A nanobody against an Achromobacter bacteriophage protein

The target was a bacteriophage protein from Achromobacter: MEFAIKGVNYRSGRLSAMQQFHVARRVAPALTGLVAALGGNAPSKDDFAQALAPLADAVARMPDADAEYVMGACLGVVSRQTDATTWAPVWRSGQIAFDDIDVGAMMQIAAKVIQDNLGNIFGALPASVPAK

The starting binder was a 122-residue nanobody: QWQLVESGGGLVQAGGSLRLSCTASGFTVSRALLGWYRQTAGNEREWVAAINLNGDTDYADSVKGRFTISRDNAKNTVYLQMNSLKPEDTAVYYCAAVVPSRSGKSLLEEYWGQGTPVTVSS

The two are predicted to dock like this:
Amino acid sequence: MEFAIKGVNYRSGRLSAMQQFHVARRVAPALTGLVAALGGNAPSKDDFAQALAPLADAVARMPDADAEYVMGACLGVVSRQTDATTWAPVWRSGQIAFDDIDVGAMMQIAAKVIQDNLGNIFGALPASVPAK
Amino acid sequence: QWQLVESGGGLVQAGGSLRLSCTASGFTVSRALLGWYRQTAGNEREWVAAINLNGDTDYADSVKGRFTISRDNAKNTVYLQMNSLKPEDTAVYYCAAVVPSRSGKSLLEEYWGQGTPVTVSS
Repeated sequence: MEFAIKGVNYRSGRLSAMQQFHVARRVAPALTGLVAALGGNAPSKDDFAQALAPLADAVARMPDADAEYVMGACLGVVSRQTDATTWAPVWRSGQIAFDDIDVGAMMQIAAKVIQDNLGNIFGALPASVPAK
Repeated sequence: QWQLVESGGGLVQAGGSLRLSCTASGFTVSRALLGWYRQTAGNEREWVAAINLNGDTDYADSVKGRFTISRDNAKNTVYLQMNSLKPEDTAVYYCAAVVPSRSGKSLLEEYWGQGTPVTVSS
């Protein structure tokens, strides 16, 4: 999935099944504000896709150990476009690889990876049963 | 009531095989992130295998090539086929799921089975 932050193009890869499980477990408790904003209804895939800022806030507020896991997993599958045909990883050896990517941008990138990799757990795409 | 019920554990000789089953009630396994974990006495629970909604699988290095996670959507069941068992595979095995919440109190909920003990004798 390609996306842009502040005019810079990024590409998210796929989290492994293990990473999806563990990222989901750590993110879910931090999203109570998003759940409240939905008025108690189950979030759709579209609701989740529009929750980028609350997701970034949730990542920023995690306990340090959870944030370290989530950031490492999410940024580890991201590449940044450096010219018309070149993409470079944003994450190397546990560190951000570009000095113009600040903490706020790192949180937004992680949130987008979460949306792209975990969005399919919500909504009607896999459903052959009635929603409750 | 949402729950996971495990079965298939027991005593087996080294080199043998065992299949664990985990049947879900209240949600469909096709809409869940699913995993198997194991725990030995005095240690933290360790991840063993995972399967996502697309059917992609992933395994801990210690079991890769010997264990297979799968799911049967018609039976609403996830399996762990364990081959070439070793004494170090002795543990209590847990099935776990992460699903969309229905309660409106969180985005996702996690459920765990009660655990099924596996003993691999030398």

The site was largely helical, taking in target residues from A17 to L38, around F48, and around I121 and F122, with loops at its edges. The nanobody met it with all three CDRs and part of its framework. Numbering is sequential along each chain and follows no antibody scheme. Structures and binding changes alike came from a prediction model's assessment of each variant's interface, not from measurement. Each mutation was made on the baseline, the best design up to that point.

The first step was N54K in CDR2, where the asparagine only grazed target R14 and N120. The predicted effect was negative, and N54 stayed. The lysine lay against R14, so repulsion between the positive charges probably outweighed the added contact.

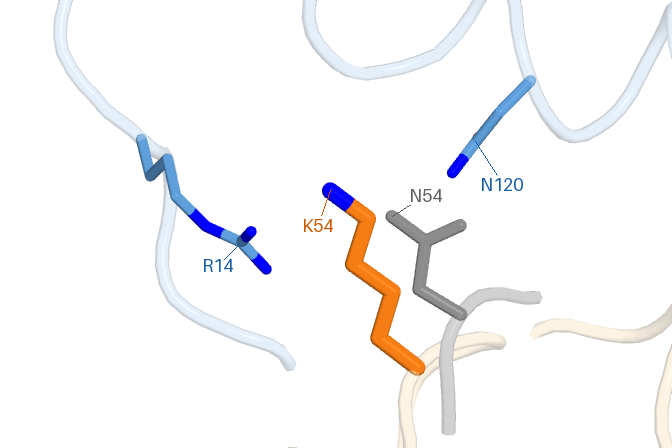
N54K beside target R14 and N120, with the old side chain gray, the new one orange and target residues blue. In every panel, a dashed line is a polar contact in that particular model; some don't hold up in repeat predictions, and the text doesn't count them.

Next came G35Y, at a CDR1 glycine in faint contact with target F21. Predicted affinity fell sharply, and the mutation was dropped. The model could not place this variant reliably, leaving no contacts to interpret, though there may simply have been no room for a ring.

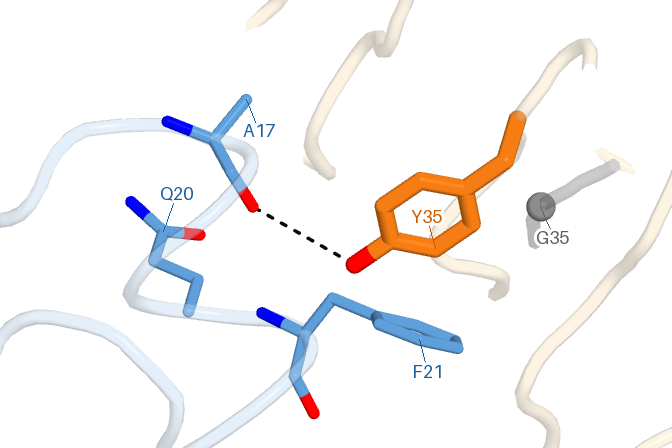
G35Y with target A17, Q20 and F21.

In CDR3, V98I added a methyl group to a valine resting on target F21 and R25. Predicted binding improved, and this became the baseline. The isoleucine kept those neighbours and also reached A24, which suggests that it filled the space along the target helix more completely.

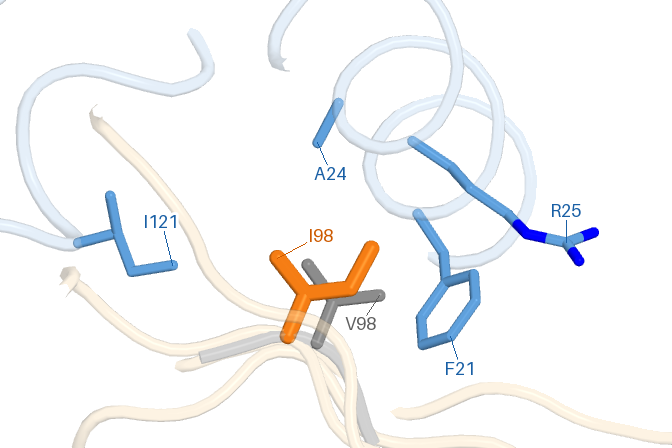
V98I with target F21, A24, R25 and I121.

Further along CDR3, L107W replaced a leucine sitting among target L31, P43, F48 and F122. The calculation favored it, and it was carried forward. The tryptophan gave up F122 but extended to target L34, L38, D47 and A51, and hydrogen-bonded to the L31 backbone. This broad, mostly hydrophobic pocket seemed to suit an indole, which offers both a large flat surface and an NH donor.

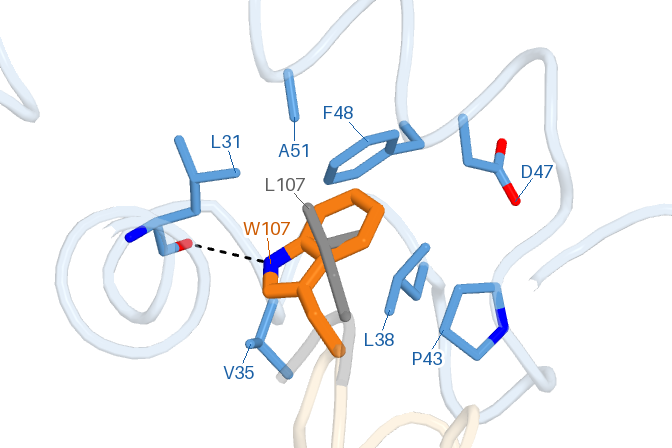
L107W with target L31, L38, P43, F48 and A51.

W107Y then exchanged that tryptophan, with its backbone bond and its reach to target F48 and A51, for a smaller aromatic. Predicted affinity fell, so W107 remained. The tyrosine lay instead against target T32, V35, F122 and L125, while binder L108 picked up target L31. Leaving the pocket apparently cost more than these contacts returned.

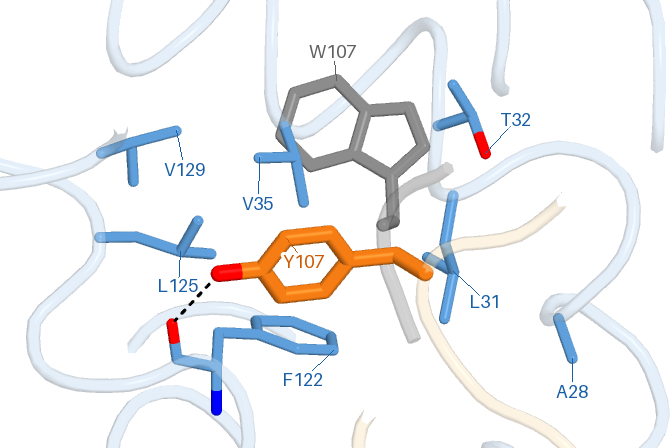
W107Y with target L31, T32, V35, F122 and L125.

The following step, P100L, changed a CDR3 proline that leaned on target I121 and F122. It was disfavored by the calculation and set aside. The leucine touched F122 and L125 but no longer I121, perhaps because it was too long to sit where the proline had.

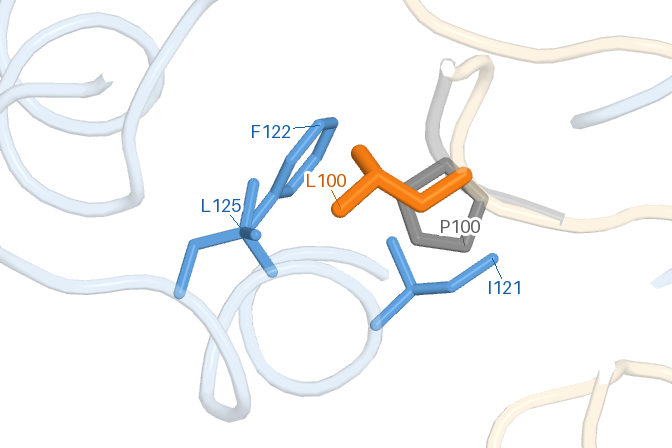
P100L with target I121, F122 and L125.

I98N put an amide where the isoleucine contacted target F21, A24 and R25. Predicted binding was greatly reduced, and I98 was kept. The asparagine stayed against F21 and hydrogen-bonded to its backbone, but lost A24 and R25. Elsewhere, packing against target H22 passed from binder W47 to Y37, and binder W107 lost target L38. The new bond was probably a poor trade for nonpolar bulk.

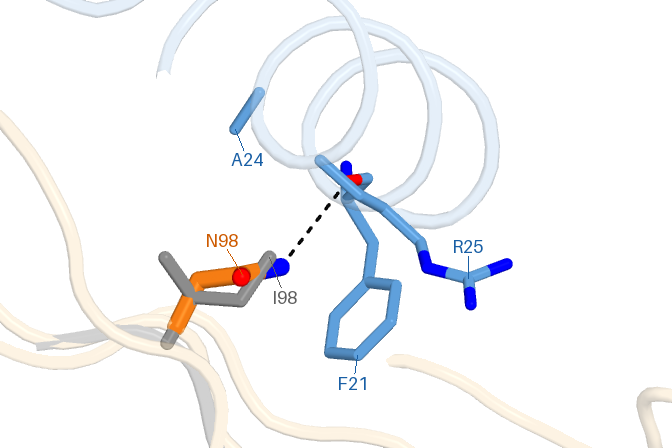
I98N with target F21, A24 and R25.

With S101Y, a ring replaced a CDR3 serine that just brushed target A42 and P43. The predicted effect was negative, and the serine stayed. The tyrosine found no stable partner, although a backbone hydrogen bond appeared between binder K105 and target T32. The contacts did not clearly explain the loss.

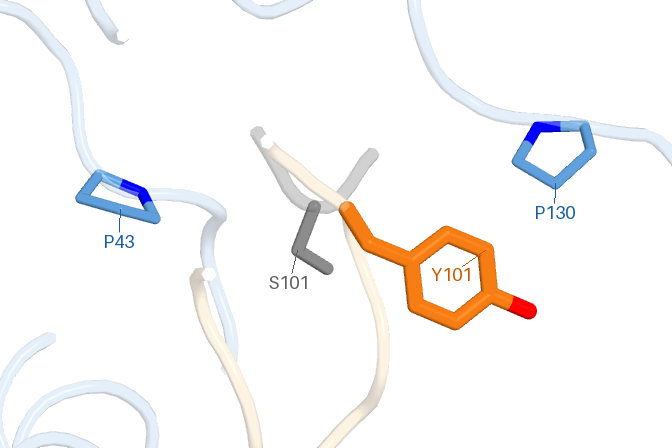
S101Y with target P43 and P130.

P100A returned to the proline beside target I121 and F122. Predicted affinity rose, and the alanine joined I98 and W107 in the baseline. It kept the proline's contacts, while binder W107 now hydrogen-bonded to the backbone of target L34 and binder L108 reached target L31. Removing the proline's constraint without adding leucine's bulk may have let the loop settle better.

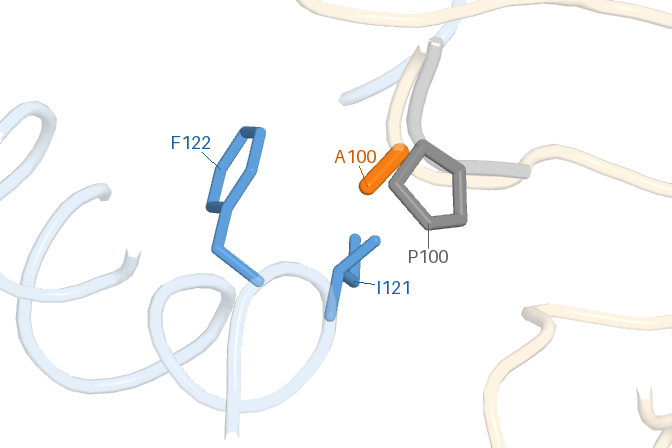
P100A with target I121 and F122.

On this baseline, W107Y was tried again, removing a tryptophan that bonded to target L34 and spanned the pocket from L31 to A51 and F122. The calculation strongly disfavored it, and W107 was retained. The tyrosine touched target L31, V35, L38, P43 and F122 but lacked the backbone bond, and binder S101 lost target P43. In both backgrounds tyrosine missed target D47, F48 and A51, so the indole's reach and bonding probably mattered more than aromaticity alone.

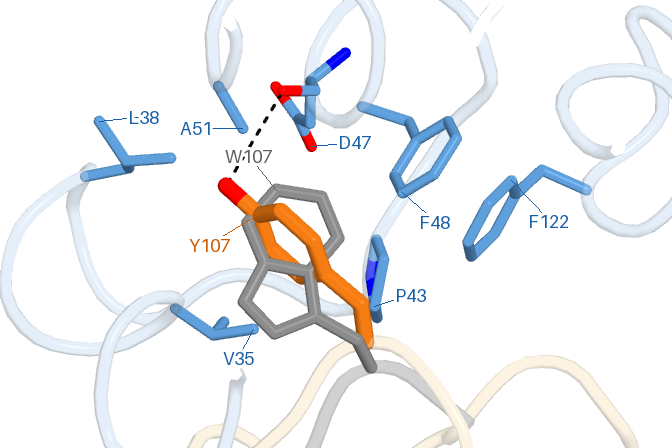
W107Y with target V35, L38, P43, F48 and F122.

Back in CDR2, D56E lengthened an aspartate that by now only skimmed target R14 and A17. Predicted binding was essentially unchanged, and D56 stayed. The glutamate formed a salt bridge with R14, but an ion pair at the edge of a site may barely repay the cost of shedding water and ordering flexible side chains.

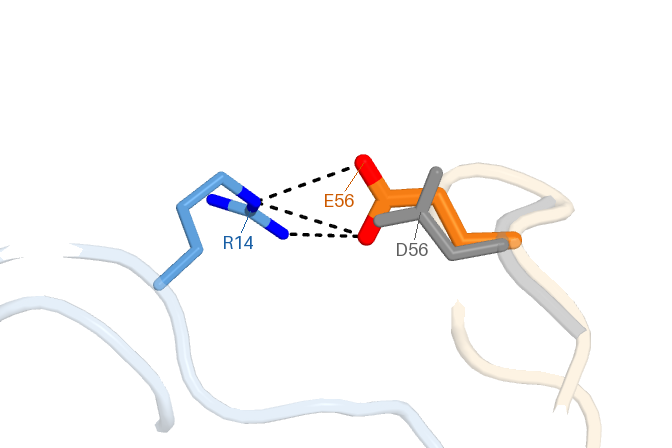
D56E with target R14.

Nearby, N52M replaced an asparagine that lay against target A17 and Q20 and hydrogen-bonded to the latter. Predicted affinity fell steeply, and the mutation was discarded. Methionine kept both neighbours but not the bond; binder D58 gained target A17, and binder W107 lost target A51. The likeliest cause was that Q20 had been deprived of a polar partner.

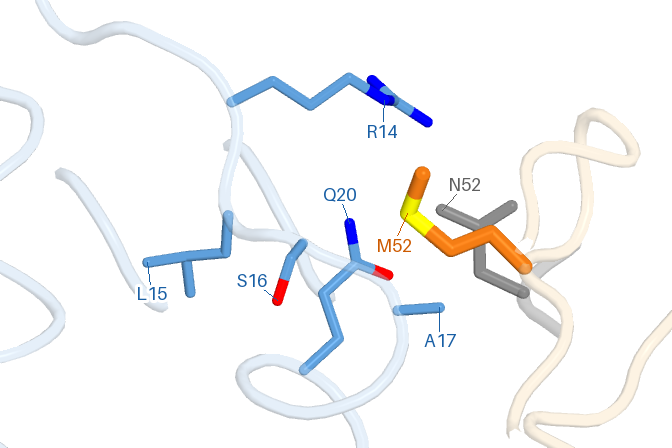
N52M with target R14, S16, A17 and Q20.

L33V shortened a CDR1 leucine nestled between target Q20, F21 and I121. Predicted binding was reduced, so the leucine remained. Valine touched the same residues, and binder L53 and N54 gained target L118 and R14 respectively, but the bond from binder N52 to Q20 disappeared. The leucine may have helped set the spacing that this bond needed.

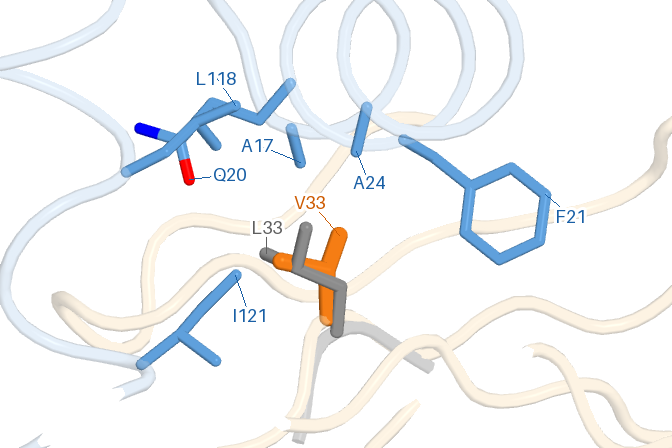
L33V with target Q20, F21, L118 and I121.

Also in CDR1, R31L removed an arginine that hydrogen-bonded to the backbone of target L125 and P126. The predicted effect was about neutral, and the baseline stood. The leucine rested against target A124 instead, suggesting that those bonds were worth little more than a modest nonpolar contact.

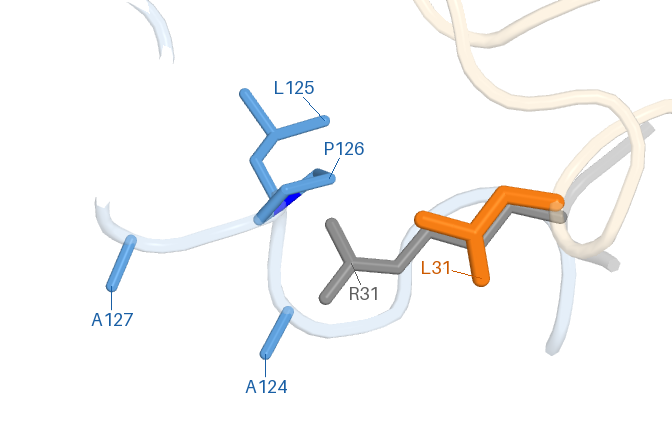
R31L with target A124, L125, P126 and A127.

D58G took away a CDR2 side chain that hydrogen-bonded to target S16 and lay against M18. The calculation disfavored the change, and it was not kept. Glycine made only a glancing contact with target A17, and binder W107 lost target A51. The aspartate had presumably helped secure this end of the interface.

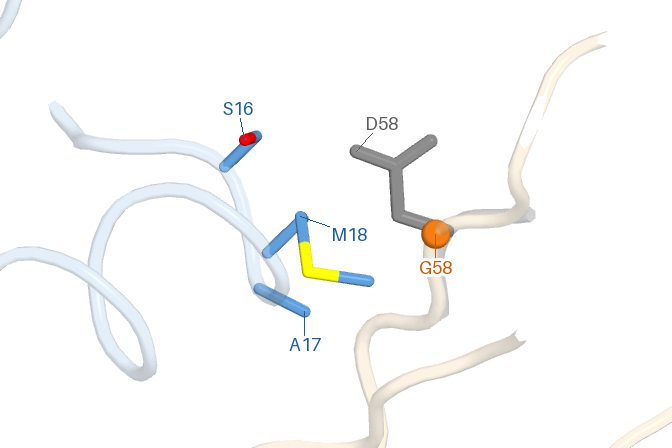
D58G with target S16, A17 and M18.

The next step, F27L, altered a CDR1 phenylalanine in marginal contact with target A127 and V129. Predicted affinity hardly moved, and F27 stayed. The leucine had no lasting contact with the target, as might be expected at a position that contributed little.

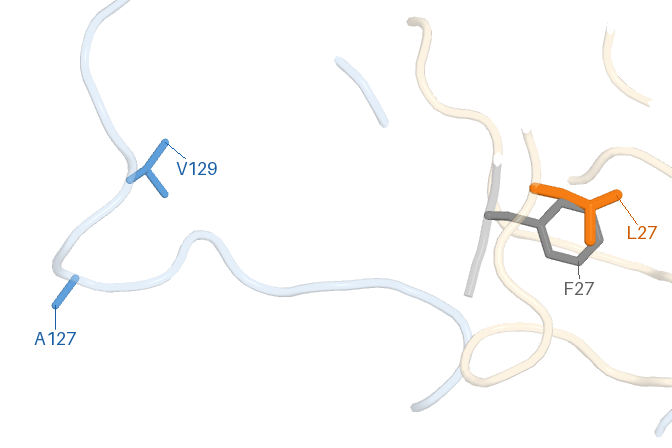
F27L with target A127 and V129.

R31W put an indole in place of the arginine bonded to the backbone of target L125 and P126. The calculation showed no clear preference, so R31 remained. The tryptophan spread over target A124, L125, P126 and V129, and binder R102 reached target K132. However, binder L53 and A100 both lost target I121, and binder W107 lost its bond to target L34. Gains at the rim may have been offset by losses nearer the centre.

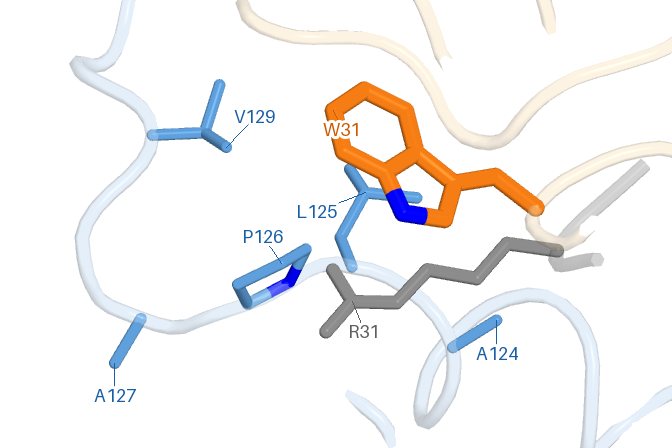
R31W with target A124, L125, P126 and V129.

I98N was then repeated with A100 in place, the isoleucine still touching target F21, A24 and R25. The predicted effect was negative, and I98 stayed. The asparagine contacted only F21, this time without a hydrogen bond, again pointing to a need for hydrophobic bulk here.

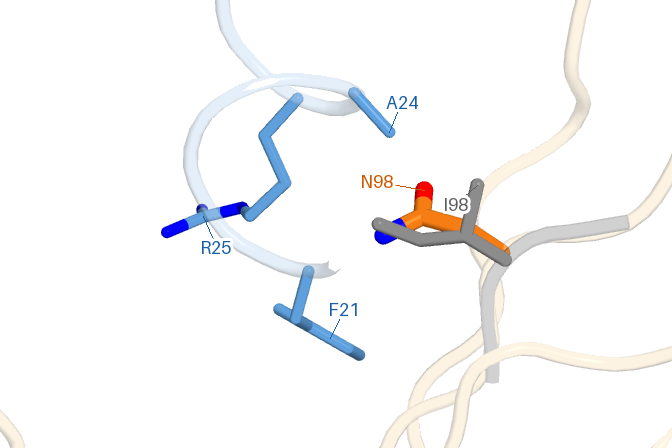
I98N with target F21, A24 and R25.

The best design carried V98I, P100A and L107W. Its predicted binding was greatly improved over the start, and its interface was modelled with confidence.

Its sequence was: QWQLVESGGGLVQAGGSLRLSCTASGFTVSRALLGWYRQTAGNEREWVAAINLNGDTDYADSVKGRFTISRDNAKNTVYLQMNSLKPEDTAVYYCAAIVASRSGKSWLEEYWGQGTPVTVSS

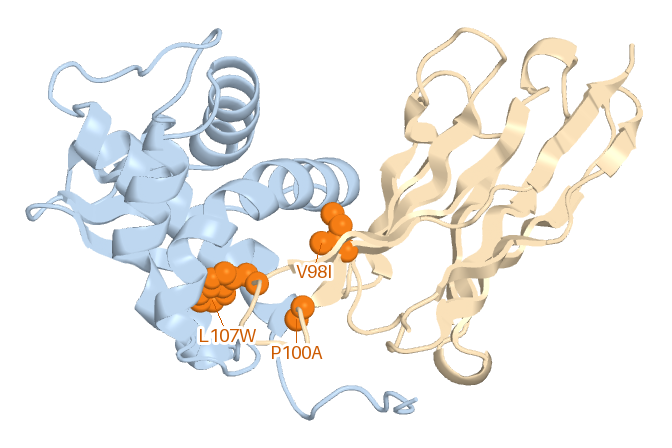
The final complex, with the target pale blue, the binder pale orange and the side chains from V98I, P100A and L107W as orange spheres.

Against this target, the predictions favored a closely fitted hydrophobic CDR3. That meant tryptophan at binder position 107 for the pocket lined by target L31, L34, L38 and F48, isoleucine at 98 against target F21, A24 and R25, and a small alanine at 100 beside target I121 and F122. They also favored keeping leucine at binder position 33, and the polar N52 and D58 as partners for target Q20 and S16. Binder Y37, W47, L108 and E110, the last in a salt bridge with target R25, also lined the modelled interface but were never varied.

The changes to avoid, by the same calculation, were tyrosine at binder positions 35, 101 or 107, a polar residue such as asparagine at 98, leucine's bulk at 100, a positive charge next to target R14, and loss of the CDR2 hydrogen bonds. The substitutions tried at binder positions 27, 31 and 56 were tolerated but brought no predicted gain.